Changing a minibinder against a putative pterin-4-alpha-carbinolamine dehydratase

The starting design is a 63-residue minibinder that lays a strand and a helix against a putative pterin-4-alpha-carbinolamine dehydratase from Actinomycetes. Every structure and binding outcome here is computed rather than measured.

Target: MSRLLDDEEIARQLRDLPGWERVEGHLVATYESPSFLEAVRLVEWVADEAEQMDHHPFVDIRMARTRWELWTHWRDGITQLDVELAHRIRQRAEATGARVTTAGDADDDGRRRGTPAPGPSTGPR

Starting binder: PGMEVRFESPLAELYEVEREIVLRDADGITVIDIAGLSTRERYRILFSLLREIAREYYRLARQ

This is the structural model for those sequences.
């Protein structure tokens, strides 16, 4: 399917994704929506987009904050599908009034970071 | 299959394990069997629950 991106390609792609960063082989960002209901609507919209792409994210919802983790499970890394999904999330989030928070905010909730949950195990992502 | 969702708040936790959606809130633990459901049916249940949690949140915030 998609090939694994190297570090230089990832860095170039991240220049067009303010607030997104590489964390342990995943693309990660957190958005603060105007309300909890808007955060839920964002997640619902992204679920539909991910189905169309046959490529799915992990999302952790904390009230109006949504933390997104994107990687290609069977490659154990980042592919162009992850970058494309990040762009779709960013575009929709911004269009609906969500604002990206810094990557540090993903770790600011006081939770101890464990191993991220694996992505969905169905077919190629 | 599909998007993996985790939700956590002071009011409720919701997550999927295997073929179940688990909701834990002040009333206890509710387990919904989603084995055999399509992705669309699973999302209907998931997002219906999230919207109900959001409604409860706004109801309590008005106190």
């Amino acid at each position: 399917m998609s090939r694994l991106l190297d570090d230089e390609e990832i860095a170039r792609q991240l220049r067009d994704l303010p607030g997104w960063e590489r964390v342990e082989g995943h693309l990660v960002a957190t958005y603060e929506s105007p309300s909890f209901l808007e955060a839920v609507r964002l997640v619902e919209w992204v679920a539909d987009e991910a189905e169309q792409m046959d490529h799915h994210p992990f999302v952790d919802i904390r009230m109006a904050r949504t933390r997104w983790e994107l990687w290609t499970h069977w490659r154990d890394g980042i592919t162009q599908l992850d970058v494309e999904l990040a762009h779709r999330i960013r575009q929709r989030a911004e269009a609906t009034g969500a604002r990206v928070t810094t990557a540090g905010d993903a770790d600011d909730d006081g939770r101890r970071r464990g191993t991220p949950a694996p992505g969905p195990s169905t077919g190629p992502r | 299959p599909g998007m993996e969702v985790r939700f956590e708040s002071p009011l409720a936790e919701l997550y999927e394990v295997e073929r179940e959606i688990v909701l834990r809130d002040a009333d206890g633990i509710t387990v919904i069997d989603i084995a055999g459901l399509s992705t669309r049916e699973r999302y209907r249940i998931l997002f219906s629950l999230l919207r109900e949690i959001a409604r409860e949140y706004y109801r309590l915030a008005r106190q």

The binder's first strand pairs with the backbone of target Pro57, Val59 and Ile61. Its helix follows the target helix from Phe36 to Glu51. Each mutant is made from the template, the best design so far.

Binder Gly2, in the opening loop, grazes target Glu51 and His56. How does Gly2Val fare compared with the template?

Result: It is predicted to fare worse and is dropped. The valine cannot be placed reliably, so contacts offer no explanation.

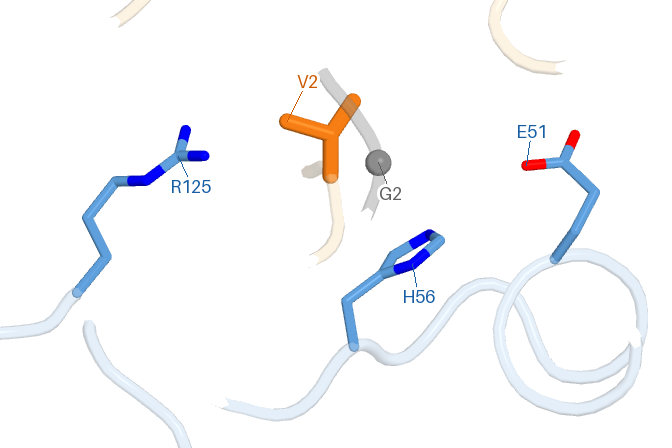
Gly2Val with target Glu51, His56 and Arg125, showing the old side chain in gray, the new in orange and the target in blue. Each close-up shows one of several predicted models, with close polar atoms joined by dashes; the description keeps to bonds found in a majority of the models.

Binder Tyr58, in the helix, rests on target Phe36 and hydrogen-bonds to its backbone. After Tyr58Glu, does the binder attach better?

Result: Yes, it is predicted to attach far better and becomes the template. Glu58 keeps both interactions and adds hydrogen bonds to target Ser35 and the Leu37 backbone. A carboxylate probably suits the exposed amides where this target helix begins.

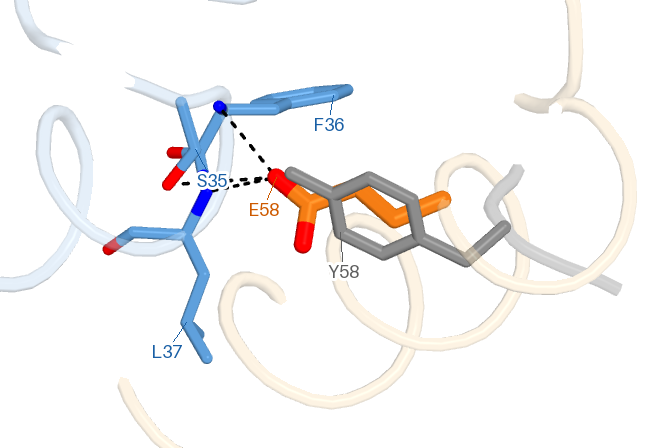
Tyr58Glu with target Ser35, Phe36 and Leu37.

Binder Gly2 still skims target Glu51 and His56. On this template, does Gly2Val make the association less stable?

Result: Yes, the modelled association is less stable, so glycine stays. Val2 brushes only target His56, and binder Pro1 gains a hydrogen bond there. The loop may need glycine's flexibility.

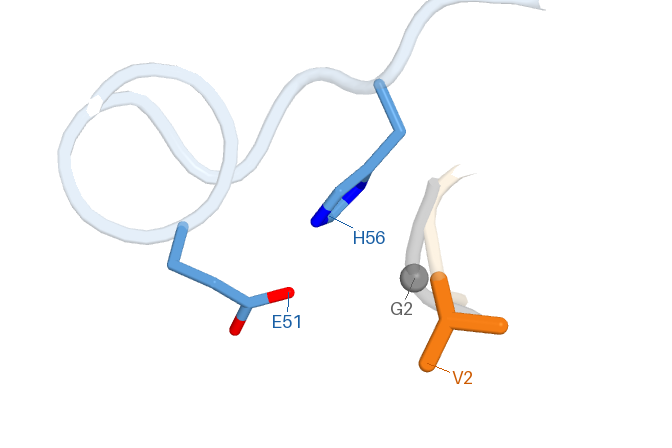
Gly2Val with target Glu51 and His56.

In the binder's first strand, Phe7 lies against target Phe36 and Ile61, while Glu8 pairs with the Ile61 backbone and forms a salt bridge to target Arg62. How does Phe7Met with Glu8Arg fare?

Result: It fares far better in the prediction and becomes the template. Met7 keeps the same partners. Arg8 retains the backbone pairing and bridges to target Asp60, though it lies against the like-charged Arg62. Methionine's flexibility or the new bridge may help, but neither change is tested alone.

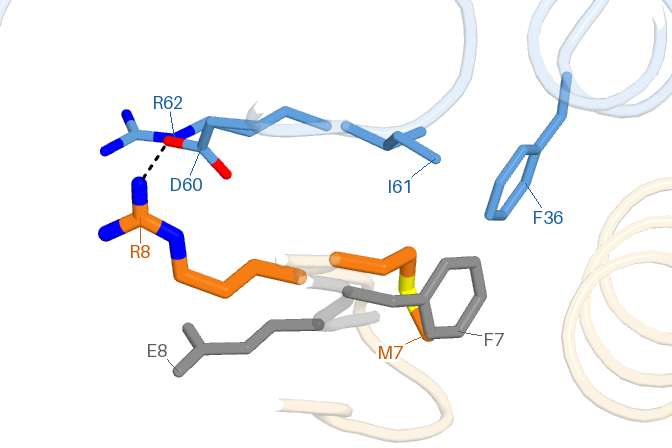
Phe7Met and Glu8Arg with target Phe36, Asp60, Ile61 and Arg62.

Binder Met7 now sits against target Phe36 and Ile61. Does Met7Tyr improve attachment?

Result: No, predicted attachment is far poorer, and methionine stays. Tyrosine meets the same partners, but binder Arg8, Ser9 and Pro10 each lose a contact. A rigid, hydroxyl-bearing ring may fit badly and disturb its neighbours.

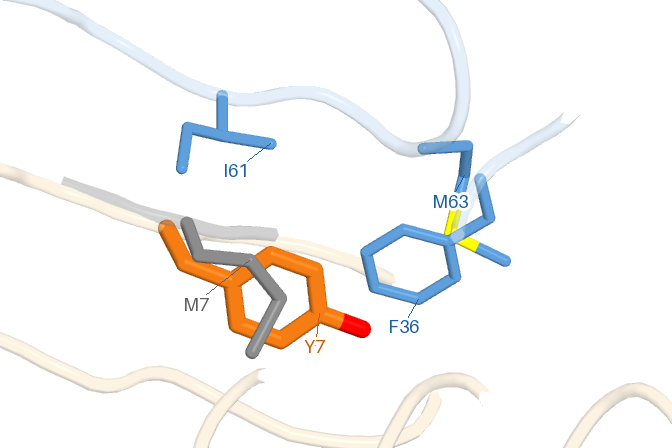
Met7Tyr with target Phe36, Ile61 and Met63.

Binder Pro10, in the loop after that strand, leans on target Met63. Does Pro10Phe destabilize the association?

Result: Yes, the computed association is much less stable, so proline remains. Phe10 finds no lasting partner, and binder Ser9 also loses target Met63. Proline probably holds the loop in shape.

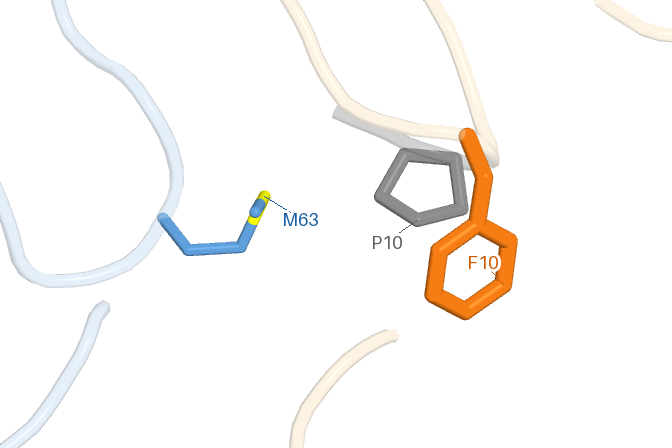
Pro10Phe with target Met63.

Binder Phe47, in the helix, covers target Val43, Glu44 and Ala47. How does Phe47Leu fare?

Result: It is predicted to fare far worse and is discarded. Leucine reaches only target Glu44, apparently lacking the breadth to cover the hydrophobic patch beside it.

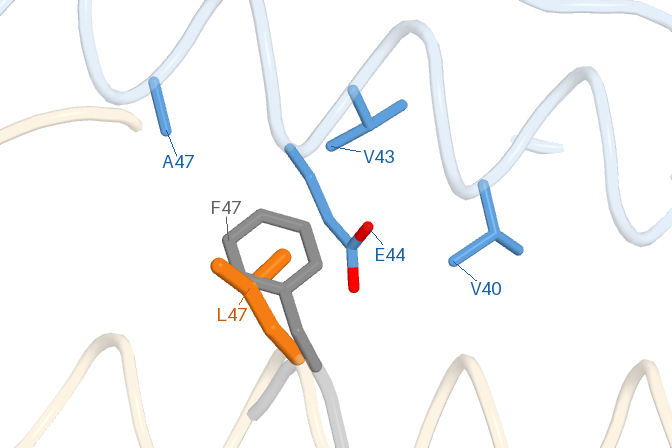
Phe47Leu with target Val40, Val43, Glu44 and Ala47.

Binder Arg6, in the paired strand, touches target Phe58 and forms a salt bridge to Asp60. Binder Tyr43, in the helix, lies on target Ala47 and hydrogen-bonds to Glu51. After Arg6Lys with Tyr43Gly, does the binder attach better?

Result: No, it is expected to attach less well, and the template stands. Lys6 keeps the packing and backbone pairing without the salt bridge, while Gly43 makes no lasting contact. Either loss could matter, as could glycine's tendency to loosen helices.

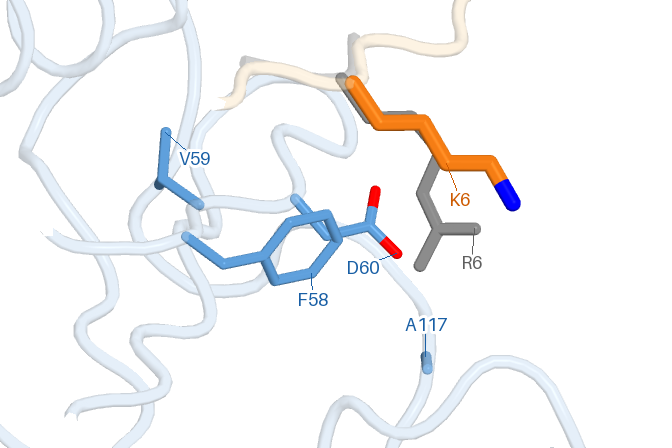
Arg6Lys with target Phe58, Val59, Asp60 and Ala117.

Binder Ile34 sits in a loop with no regular target partner. Does Ile34Val make the association less stable?

Result: No, predicted stability is about the same, and isoleucine stays. Valine is likewise off the interface, so the lost methyl group probably matters little.

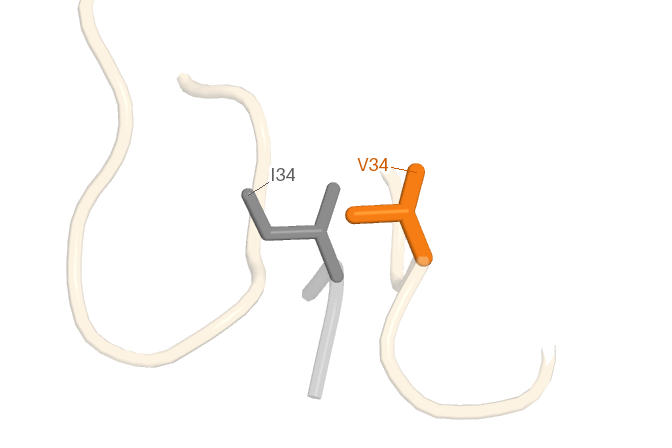
Ile34Val, with no target residue near enough to draw.

Binder Arg55, in the helix, touches target Leu37 near the like-charged Arg41. How does Arg55Trp fare?

Result: It fares about equally in the prediction and is not adopted. Tryptophan only grazes target Leu37, so reduced packing may offset any relief from repulsion.

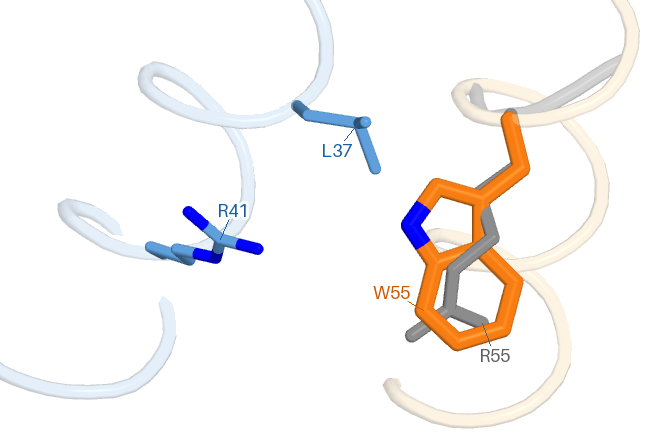
Arg55Trp with target Leu37 and Arg41.

Binder Glu16, in the second strand, has no persistent contact with the target. Does the binder attach better after Glu16Phe?

Result: Yes, it is predicted to attach better, making this the template. Phe16 also stays off the target. Binder Pro1 gains target His73, and binder Met3 trades target Val43 and Val59 for His56. The effect may be indirect, since contacts at position 16 do not explain it.

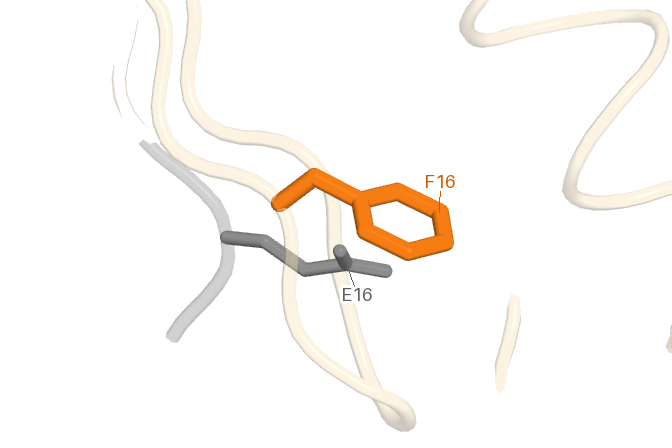
Glu16Phe, with no target residue near enough to draw.

In the binder's helix, Phe47 spans target Val43, Glu44 and Ala47, and Ile53 meets target Phe36. Does Phe47Ile with Ile53Met destabilize the association?

Result: Yes, modelled stability falls, and neither is kept. Ile47 holds only target Glu44, and Met53 scarcely reaches target Phe36. The resemblance to Phe47Leu suggests the missing ring matters, though either change may contribute.

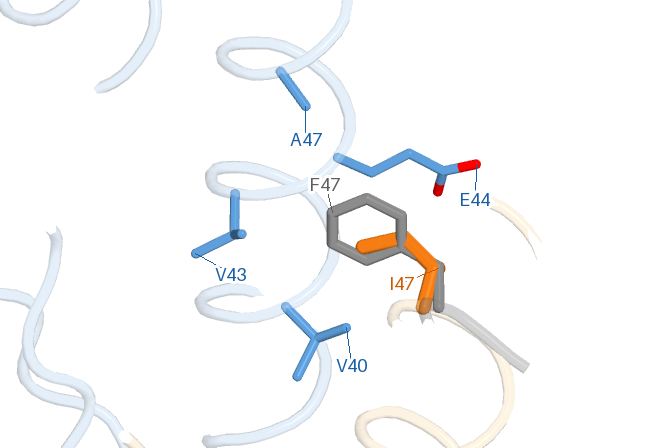
Phe47Ile with target Val40, Val43, Glu44 and Ala47.

Binder Glu58 hydrogen-bonds to target Ser35 and the backbone of Phe36 and Leu37. How does Glu58Asp fare?

Result: It is computed to fare about equally, so glutamate stays. The shorter aspartate keeps the backbone bonds but loses target Ser35, suggesting that bond is dispensable.

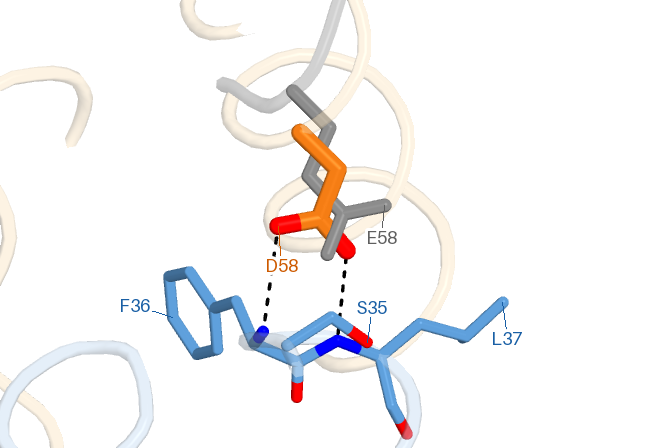
Glu58Asp with target Ser35, Phe36 and Leu37.

Besides making those hydrogen bonds, binder Glu58 rests on target Phe36. Does Glu58Ile improve attachment?

Result: No, predicted attachment is about as before, and the template stands. Isoleucine gives up the bonds and settles against target Leu37. Hydrophobic contact may compensate, and the earlier gain may owe as much to removing tyrosine as to adding a carboxylate.

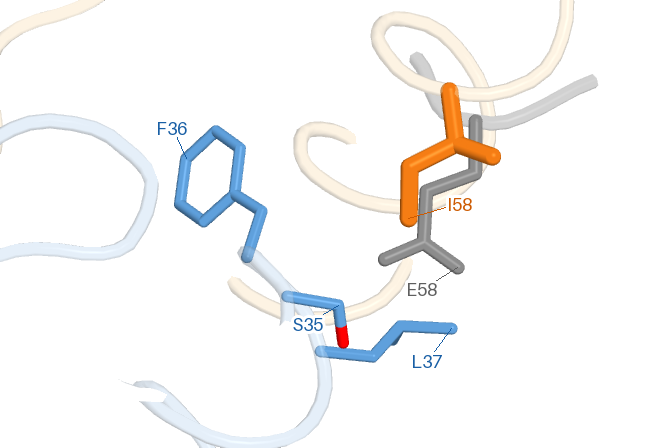
Glu58Ile with target Ser35, Phe36 and Leu37.

Binder Glu4, in the first strand, pairs with the backbone of target Pro57 and Val59 and touches Phe58. Does Glu4Gln make the association less stable?

Result: No, computed stability is about the same, and glutamate remains. Glutamine loses target Phe58 but preserves the backbone pairing, which probably matters more than charge here.

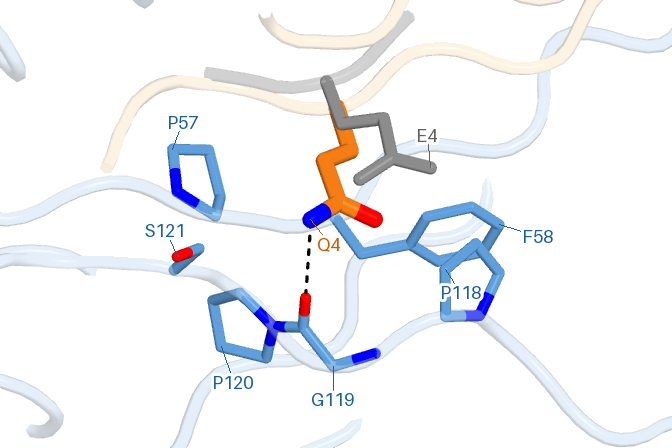
Glu4Gln with target Pro57, Phe58 and Pro118 through Ser121.

Binder Ala54, in the helix, nestles against target Phe36 and Leu37. How does Ala54Leu fare?

Result: It is predicted to fare worse and is dropped. Leucine keeps both partners, but binder Ser9 loses target Phe36 and Met63, and binder Arg51 loses target Leu37. The extra bulk may wedge the surfaces apart.

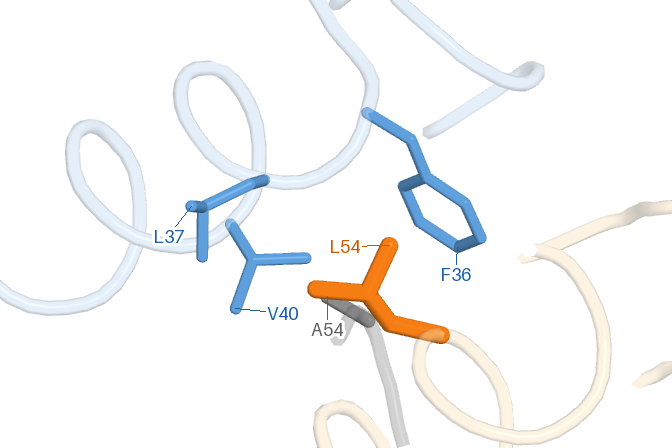
Ala54Leu with target Phe36, Leu37 and Val40.

The best design overall carries Phe7Met, Glu8Arg, Glu16Phe and Tyr58Glu, and is predicted to bind far better than the start, with a confidently modelled interface.

Final binder: PGMEVRMRSPLAELYFVEREIVLRDADGITVIDIAGLSTRERYRILFSLLREIAREYERLARQ

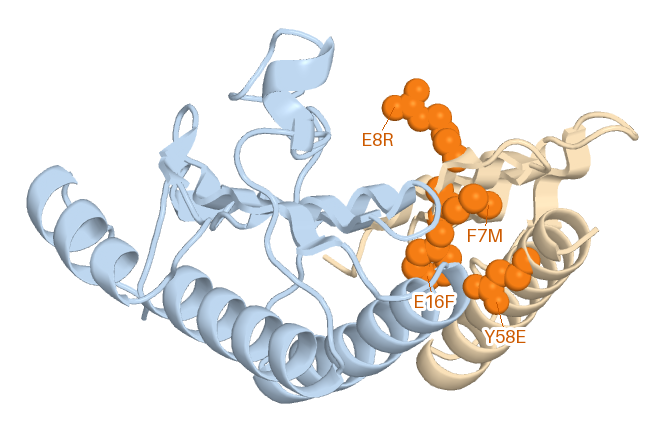
The final complex, with the target pale blue, the binder pale orange and the changed side chains as orange spheres.

The predictions favor a binder strand whose positions 4, 6 and 8 pair with the target backbone, with flexible Met7 and positive Arg8 together, and Gly2 and Pro10 in the flanking loops. In the binder's helix they favor a broad aromatic ring at 47, small alanine at 54, and glutamate, aspartate or isoleucine at 58. Binder Arg6 and Tyr43 are best retained as a pair, and Phe16 seems to help from outside the interface. The predictions disfavor valine at 2, tyrosine at 7 or 58, phenylalanine at 10, smaller aliphatic side chains at 47 and added bulk at 54.